# Mutating a minibinder against a Varroa dehydratase

The target was the very-long-chain (3R)-3-hydroxyacyl-CoA dehydratase of Varroa.

Target sequence: MCKKEQSTFAKLYLTAYNGLQAASWSYVLIKSLSFMFEKQCYKGAFGNIELELGVAQTAGVMEVVHGVTGLVRANPLLTFIQMLSRIVVYWGILVAVPESRLQIGLPMLLVAWSIAEITRYLFYGLSLYNACPPILTWCRYSFFIILYPIGVSGELLSIYSALPYVKERGLFSINLPNPYNFSFDYHLVLVITMLIYLPGLPKLYSHMLSQRSKVLYPPKEKQ

Starting binder: SQKKMIKIMIAILREILKAVKKEREEAKENGDDDDDAEDDDKLLEELIEIFMETFRIVLKFLSQQ

Here is the predicted structure of the unmutated complex.
Amino acid sequence: MCKKEQSTFAKLYLTAYNGLQAASWSYVLIKSLSFMFEKQCYKGAFGNIELELGVAQTAGVMEVVHGVTGLVRANPLLTFIQMLSRIVVYWGILVAVPESRLQIGLPMLLVAWSIAEITRYLFYGLSLYNACPPILTWCRYSFFIILYPIGVSGELLSIYSALPYVKERGLFSINLPNPYNFSFDYHLVLVITMLIYLPGLPKLYSHMLSQRSKVLYPPKEKQ
Amino acid sequence: SQKKMIKIMIAILREILKAVKKEREEAKENGDDDDDAEDDDKLLEELIEIFMETFRIVLKFLSQQ
């Protein structure tokens, strides 16, 4: 395939992907906010948007594929690590442990994830056409200052709320004896995940601040 | 047991870290001066090191039980 044809197809595909993802996260945000405002409560909000949230979050895994195939310039392993925590929270916590939906971390992550993803996918989509307005660029590189702490806190609260139920039910765990002489303790994996959050998330936050500085306040070009 | 799971994870992460460092060194030898890629690779190495250290701490704790 010639480079021009692949670039044209890639641009159309990425436009559709980013546009659909932005629309999906917009729907999640609006439906979640409408539900919580109408009920004056967040309980039941996950059930209200479970399918739409799951589709939007799982479709985000395609960004790892985009990095692996070279469709976008991104480190696929880094993208995978950044995506993994949210995939585990959605599928491994919120879906798997209904009790984890009954704590304030749920509305925190719904709002933070949705706003951040809407902003990000709009930014990527419009950037394909060099049509990204300065305000959207500012939002893309500034909203995380508030949204990242809120979203991370929501994720941690959700994981923490699930721990006793994961342990009690033996959820997703593999015990000895078995043909492969191997055990897997999901409860322990979740505890380790929370421990990794403690130093790992400040490192990511600092990385985002550095990126913000480079984009919003670039140094003068060297002559 | 739990200790075996953790030891396997540490070994996997060590091999991944070796591969990432090798790719980063090869990029430098080829004169690739992409500052964004260097920043991402540095972040990735630091995250992998955090993962390994956390697993090592947990392994040490479980060994004292």

All structures and changes in binding described here came from computation, and none was measured.

## The L77 and I81 patch and the surface around L188

The first mutant, I48L, was predicted to bind more tightly than the starting design. In the binder's second helix, I48 had made no consistent contact, whereas leucine just reached the target's L77 and I81. Leucine branches farther from the backbone and sits comfortably in a helix, and either property could have helped, since the new contact was light. Elsewhere, binder K4 added a hydrogen bond to target N181, and binder L43 lost touch with target K203. This mutant became the parent, the design on which further mutations were made.

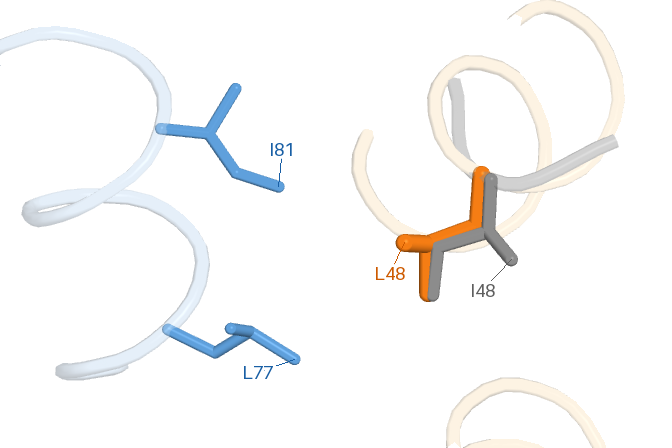
Binder mutation I48L beside target L77 and I81, with the old side chain in gray, the new one in orange and the target's residues in blue. Each close-up shows one of several predicted models, with close polar atoms joined by dashes; some don't hold up in repeat predictions, and the text doesn't count them.

With M5Y/L44Q/F51V/T54M, computed binding went down sharply. M5, in the binder's first helix, had lain against target F184, D185, L188 and V189. Tyrosine reached F182 but gave up D185 and L188, and the binder's nearby S1, Q2 and K4 lost contacts too. In the second helix, Q44 traded target L78 for a hydrogen bond to N75, the smaller V51 no longer reached I81, and M54 kept threonine's partners, L195 and I196. Poorer hydrophobic packing on both helices was a plausible cause, though no one mutation could be blamed.

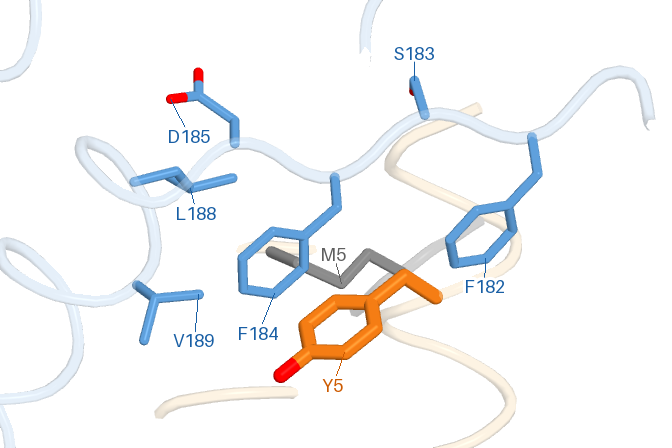
Binder mutation M5Y, shown with target F182, S183, F184, D185, L188 and V189.

M5L/L44P/L47K/L48R was also predicted to weaken binding greatly. The mutant could not be placed reliably on the target, so its contacts were unknown. In the parent, L44, L47 and L48 had faced the target's L77, L78, I81 and L204. Proline tends to disrupt a helix, and lysine and arginine would bring charge to that greasy surface, so there were several possible causes besides the loss of M5.

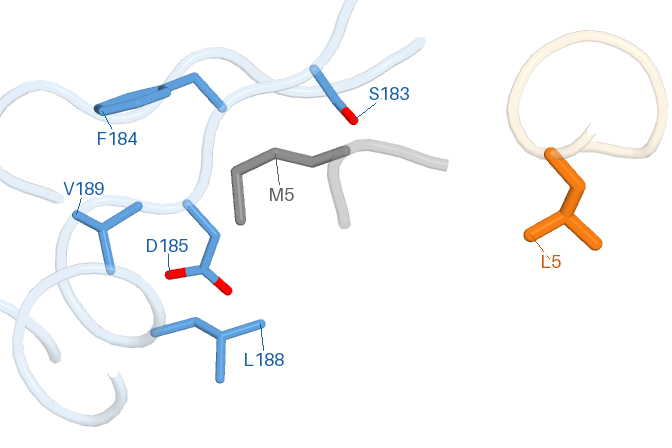
Binder mutation M5L, with the mutant laid onto the parent's pose, near target S183, F184, D185, L188 and V189.

Q2R left computed binding about where it was. Near the start of the first helix, glutamine had hydrogen-bonded to target D185 and rested against L188. Arginine touched both but formed neither that hydrogen bond nor a salt bridge. Placing a positive charge near the aspartate apparently offered no net advantage, and Q2 stayed.

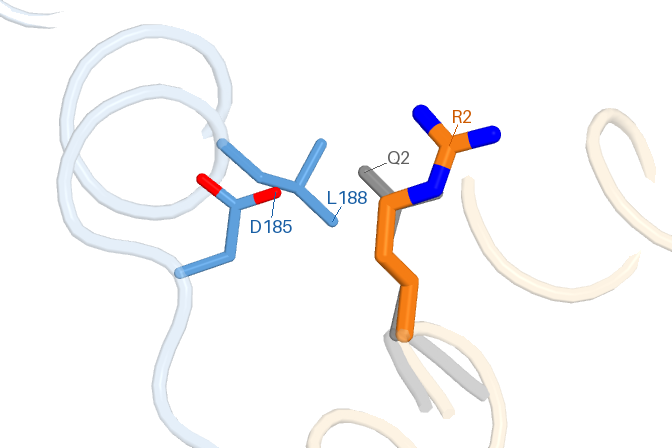
Binder mutation Q2R next to target D185 and L188.

The modelled interaction got much weaker with V58W. Late in the second helix, valine had sat against target I192, and tryptophan reached L188 as well. However, binder K4 lost its hydrogen bonding to target N181, and binder M5 lost contact with D185. Because the first helix also leaned on L188, the bulky ring probably crowded it out of its preferred position.

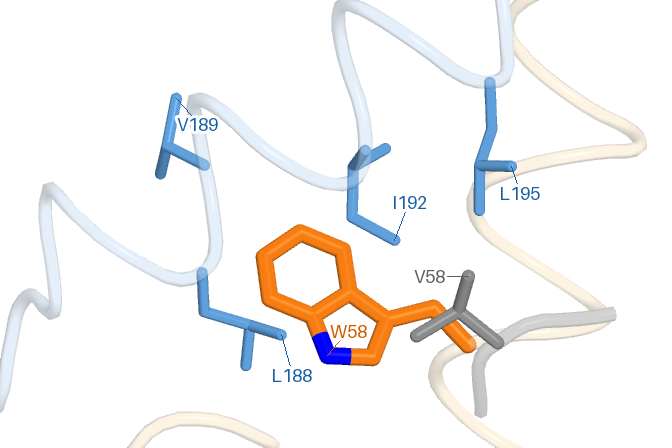
Binder mutation V58W among target L188, V189, I192 and L195.

S1Y/M5F/V20I/L48V was predicted to diminish binding severely. Y1 kept the backbone hydrogen bond to target S183, which needs no particular side chain, and I20 grazed L77 as valine had. F5 behaved like the earlier tyrosine, gaining target F182 while losing D185 and L188, and the adjacent binder I6 came away from L188 and I192. V48 fell short of the L77 and I81 patch. Positions 5 and 48 were therefore the likeliest culprits, although their effects could not be separated.

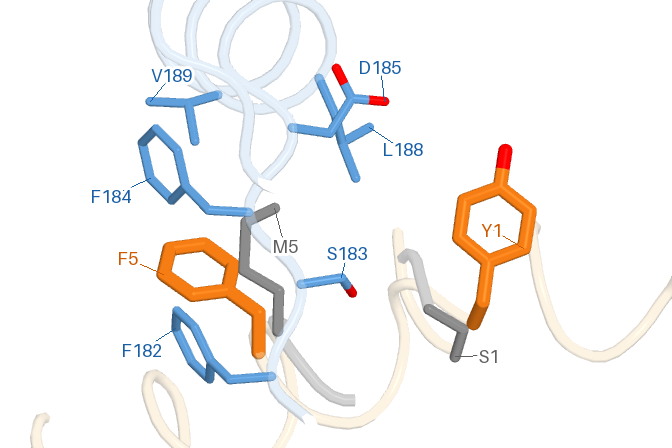
Binder mutations M5F and S1Y, with target F182, S183, F184, D185, L188 and V189.

## The N181 loop, K203 and I192

I8R/L44V/E46D/K60A was predicted to strengthen binding. I8 had no stable partner in the parent, but arginine, a long hydrogen-bond donor, reached from the first helix to the backbone of target N181. In the second helix, V44 preserved the contacts with target L77 and L78, and D46 preserved the salt bridge to K203, while binder L43 regained its contact with that lysine. Position 60 stayed clear of the target. The new hydrogen bond was an appealing explanation, but R8 was never tested alone. All four mutations were carried into the new parent.

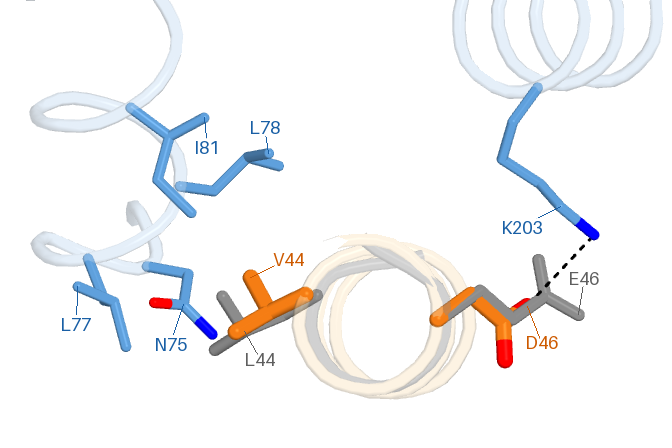
Binder mutations L44V and E46D, with target N75, L77, L78, I81 and K203.

M5L, now on its own, was predicted to bind more weakly. Where methionine had nestled against target F184, D185, L188 and V189, leucine only brushed F182, S183 and F184. The hydrogen bonds from binder S1, Q2 and K4 to target S183, D185 and N181 also disappeared. Since leucine is hydrophobic too, the difference probably lay in shape: a long, unbranched, flexible side chain seemed to seat this end of the helix as neither leucine nor the aromatic rings had. M5 was retained.

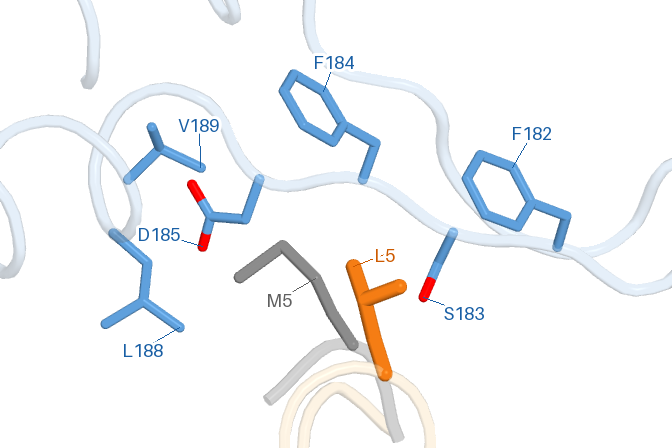
Binder mutation M5L against target F182, S183, F184, D185, L188 and V189.

Computed binding hardly moved with F55L. Leucine took over phenylalanine's contact with target I192, although binder M9 lost touch with F184. This second-helix position seemed content with a hydrophobic side chain, aromatic or not. The parent kept F55.

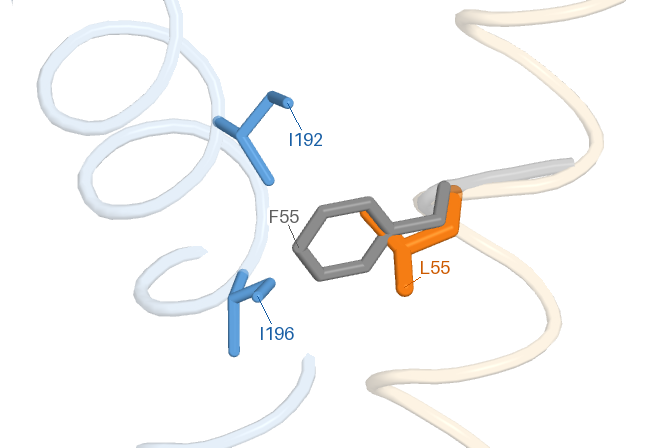
Binder mutation F55L near target I192 and I196.

K4M made no real difference to the modelled interaction. Lysine's hydrogen bond to target N181 gave way to a hydrophobic contact between methionine and target L176. The two may have been of similar value, or both may have mattered little at this edge of the site. The mutation was not kept.

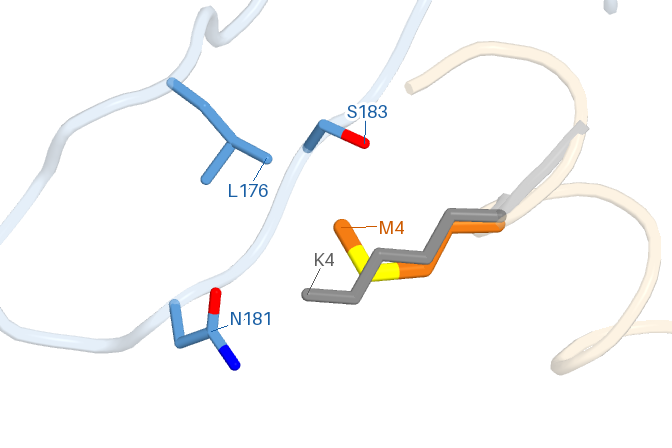
Binder mutation K4M, shown with target L176, N181 and S183.

## The binder's C-terminal end and the L188 and I192 surface

F61Y was predicted to bind about as well as the parent. Neither ring, near the end of the second helix, made lasting contact with the target, so the added hydroxyl presumably had nothing to engage. F61 remained.

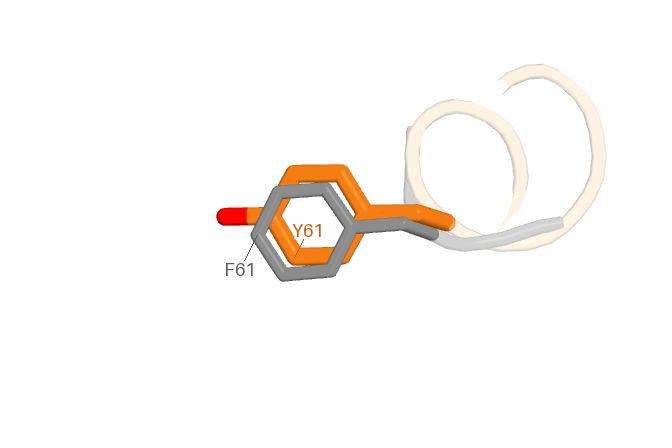
Binder mutation F61Y, with no target residue close enough to be drawn.

For I6V, the prediction was again essentially unchanged. Isoleucine in the first helix had pressed against target L188 and I192, which the shorter valine only skimmed. Far from the mutation, binder D39 gained a hydrogen bond to target Q211. Position 6 appeared to tolerate a little trimming, but with no gain the parent stood.

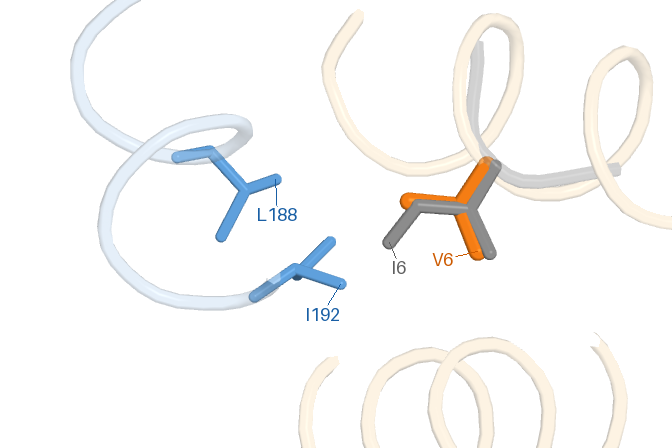
Binder mutation I6V beside target L188 and I192.

## The target helix from G200 to K214

Computed binding dropped steeply with L43H/D46E/L47M/F51L, all in the second helix. H43 kept leucine's neighbours, target L78, K203, L204 and H207, but put a polar ring in a largely nonpolar niche. E46 lost the salt bridge to K203, although glutamate had formed it in the starting design, which suggested that the surroundings had shifted. M47 moved from target L204 to G200, and L51 held I196 but lost I81, as V51 had. The damage could not be assigned to any single mutation.

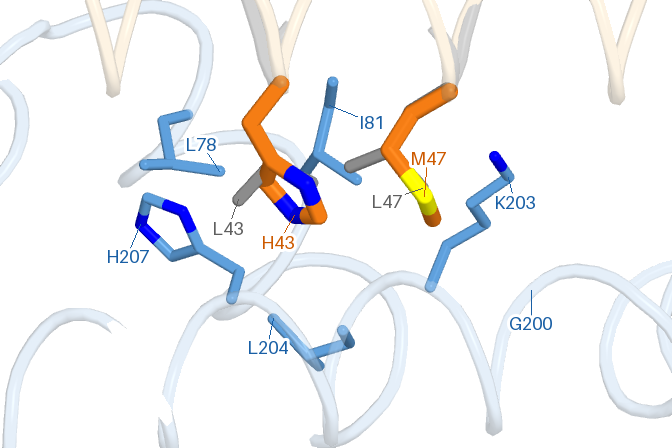
Binder mutations L43H and L47M, with target L78, I81, G200, K203, L204 and H207.

D35E/D39E/D40K/L47M left the modelled interaction roughly as strong as the parent's. At the acidic start of the second helix, E35 lost faint contacts with target K214 and K222. E39 kept the salt bridge to K214, touched H207 and hydrogen-bonded to S210, and binder D36 also paired with K214. K40 stayed against target L78 but lost the hydrogen bond to H207. This time M47 retained L204 and also reached I81, G200 and K203, so methionine there was unlikely to explain the previous mutant's drop by itself. Gains and losses may have cancelled, and none of these mutations was adopted.

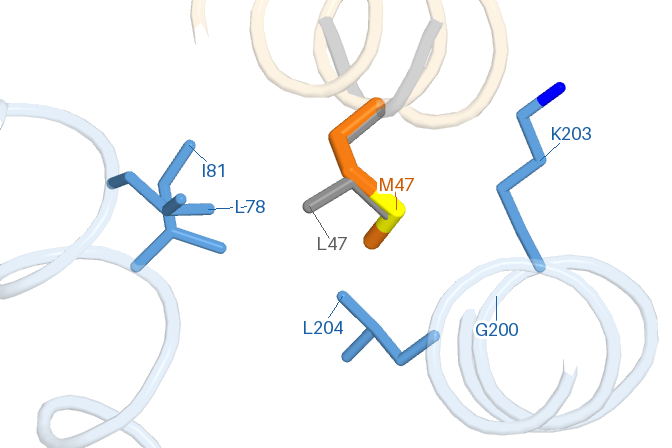
Binder mutation L47M among target L78, I81, G200, K203 and L204.

## The outer face of the binder's first helix

K7R had no appreciable effect on computed binding. Neither side chain consistently reached the target and the charge was conserved, which fitted the flat result. K7 stayed.

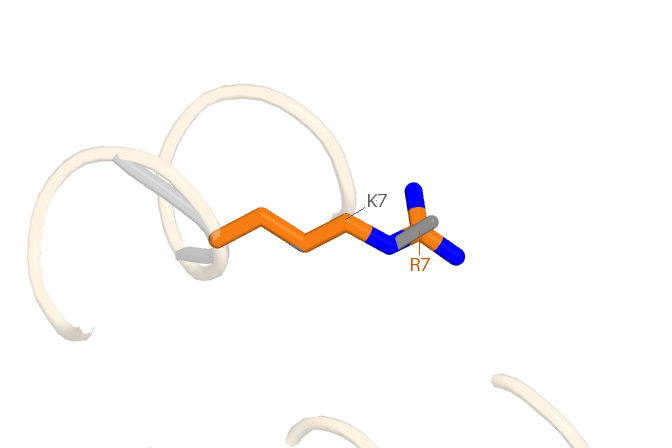
Binder mutation K7R, with no target residue near enough to be shown.

## What this target wants from a binder

The best design overall carried I8R/L44V/E46D/I48L/K60A. It was predicted to bind more tightly than the starting design, and its interface was modelled with confidence.

Final binder: SQKKMIKRMIAILREILKAVKKEREEAKENGDDDDDAEDDDKLVEDLLEIFMETFRIVLAFLSQQ

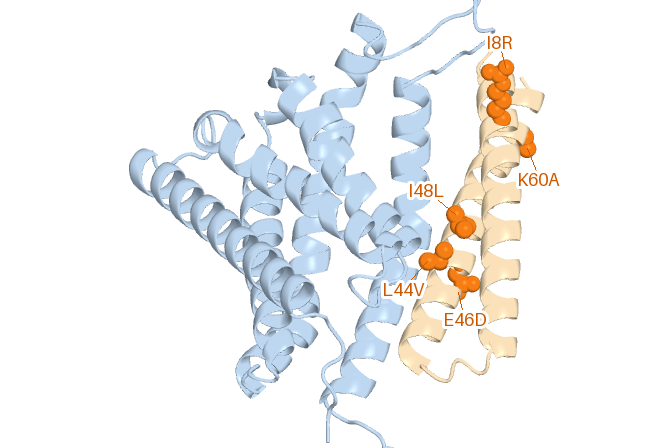
The whole final complex, with the target in pale blue, the binder in pale orange and the side chains that differ from the start as orange spheres.

The predictions favored a hydrophobic core with closely fitting side chains. On the binder's first helix, the clearest preference was methionine at position 5, against target F184, L188 and V189, with I6 alongside. On the second, L43, V44, L47 and F51 covered target L77, L78, I81, I196 and L204, and leucine was preferred to isoleucine at 48. I50 and T54 continued the surface over target P199, L195 and I196, while a hydrophobic residue at 55 and the compact V58 met I192.

Around that core, the favored design placed hydrogen-bonding groups at binder positions 2, 4 and 8 near target D185 and N181, and acidic residues at 34, 39 and 46 opposite target R73, K214 and K203. The rim was fairly forgiving: the single substitutions at 2, 4, 7 and 61 changed little.

The predictions argued most directly against leucine at 5 and tryptophan at 58. With less certainty, because the mutations came in groups, they also disfavored aromatic rings at 5, smaller residues at 48 and 51, and proline, polar or charged residues in the hydrophobic stretch formed by 43, 44, 47 and 48.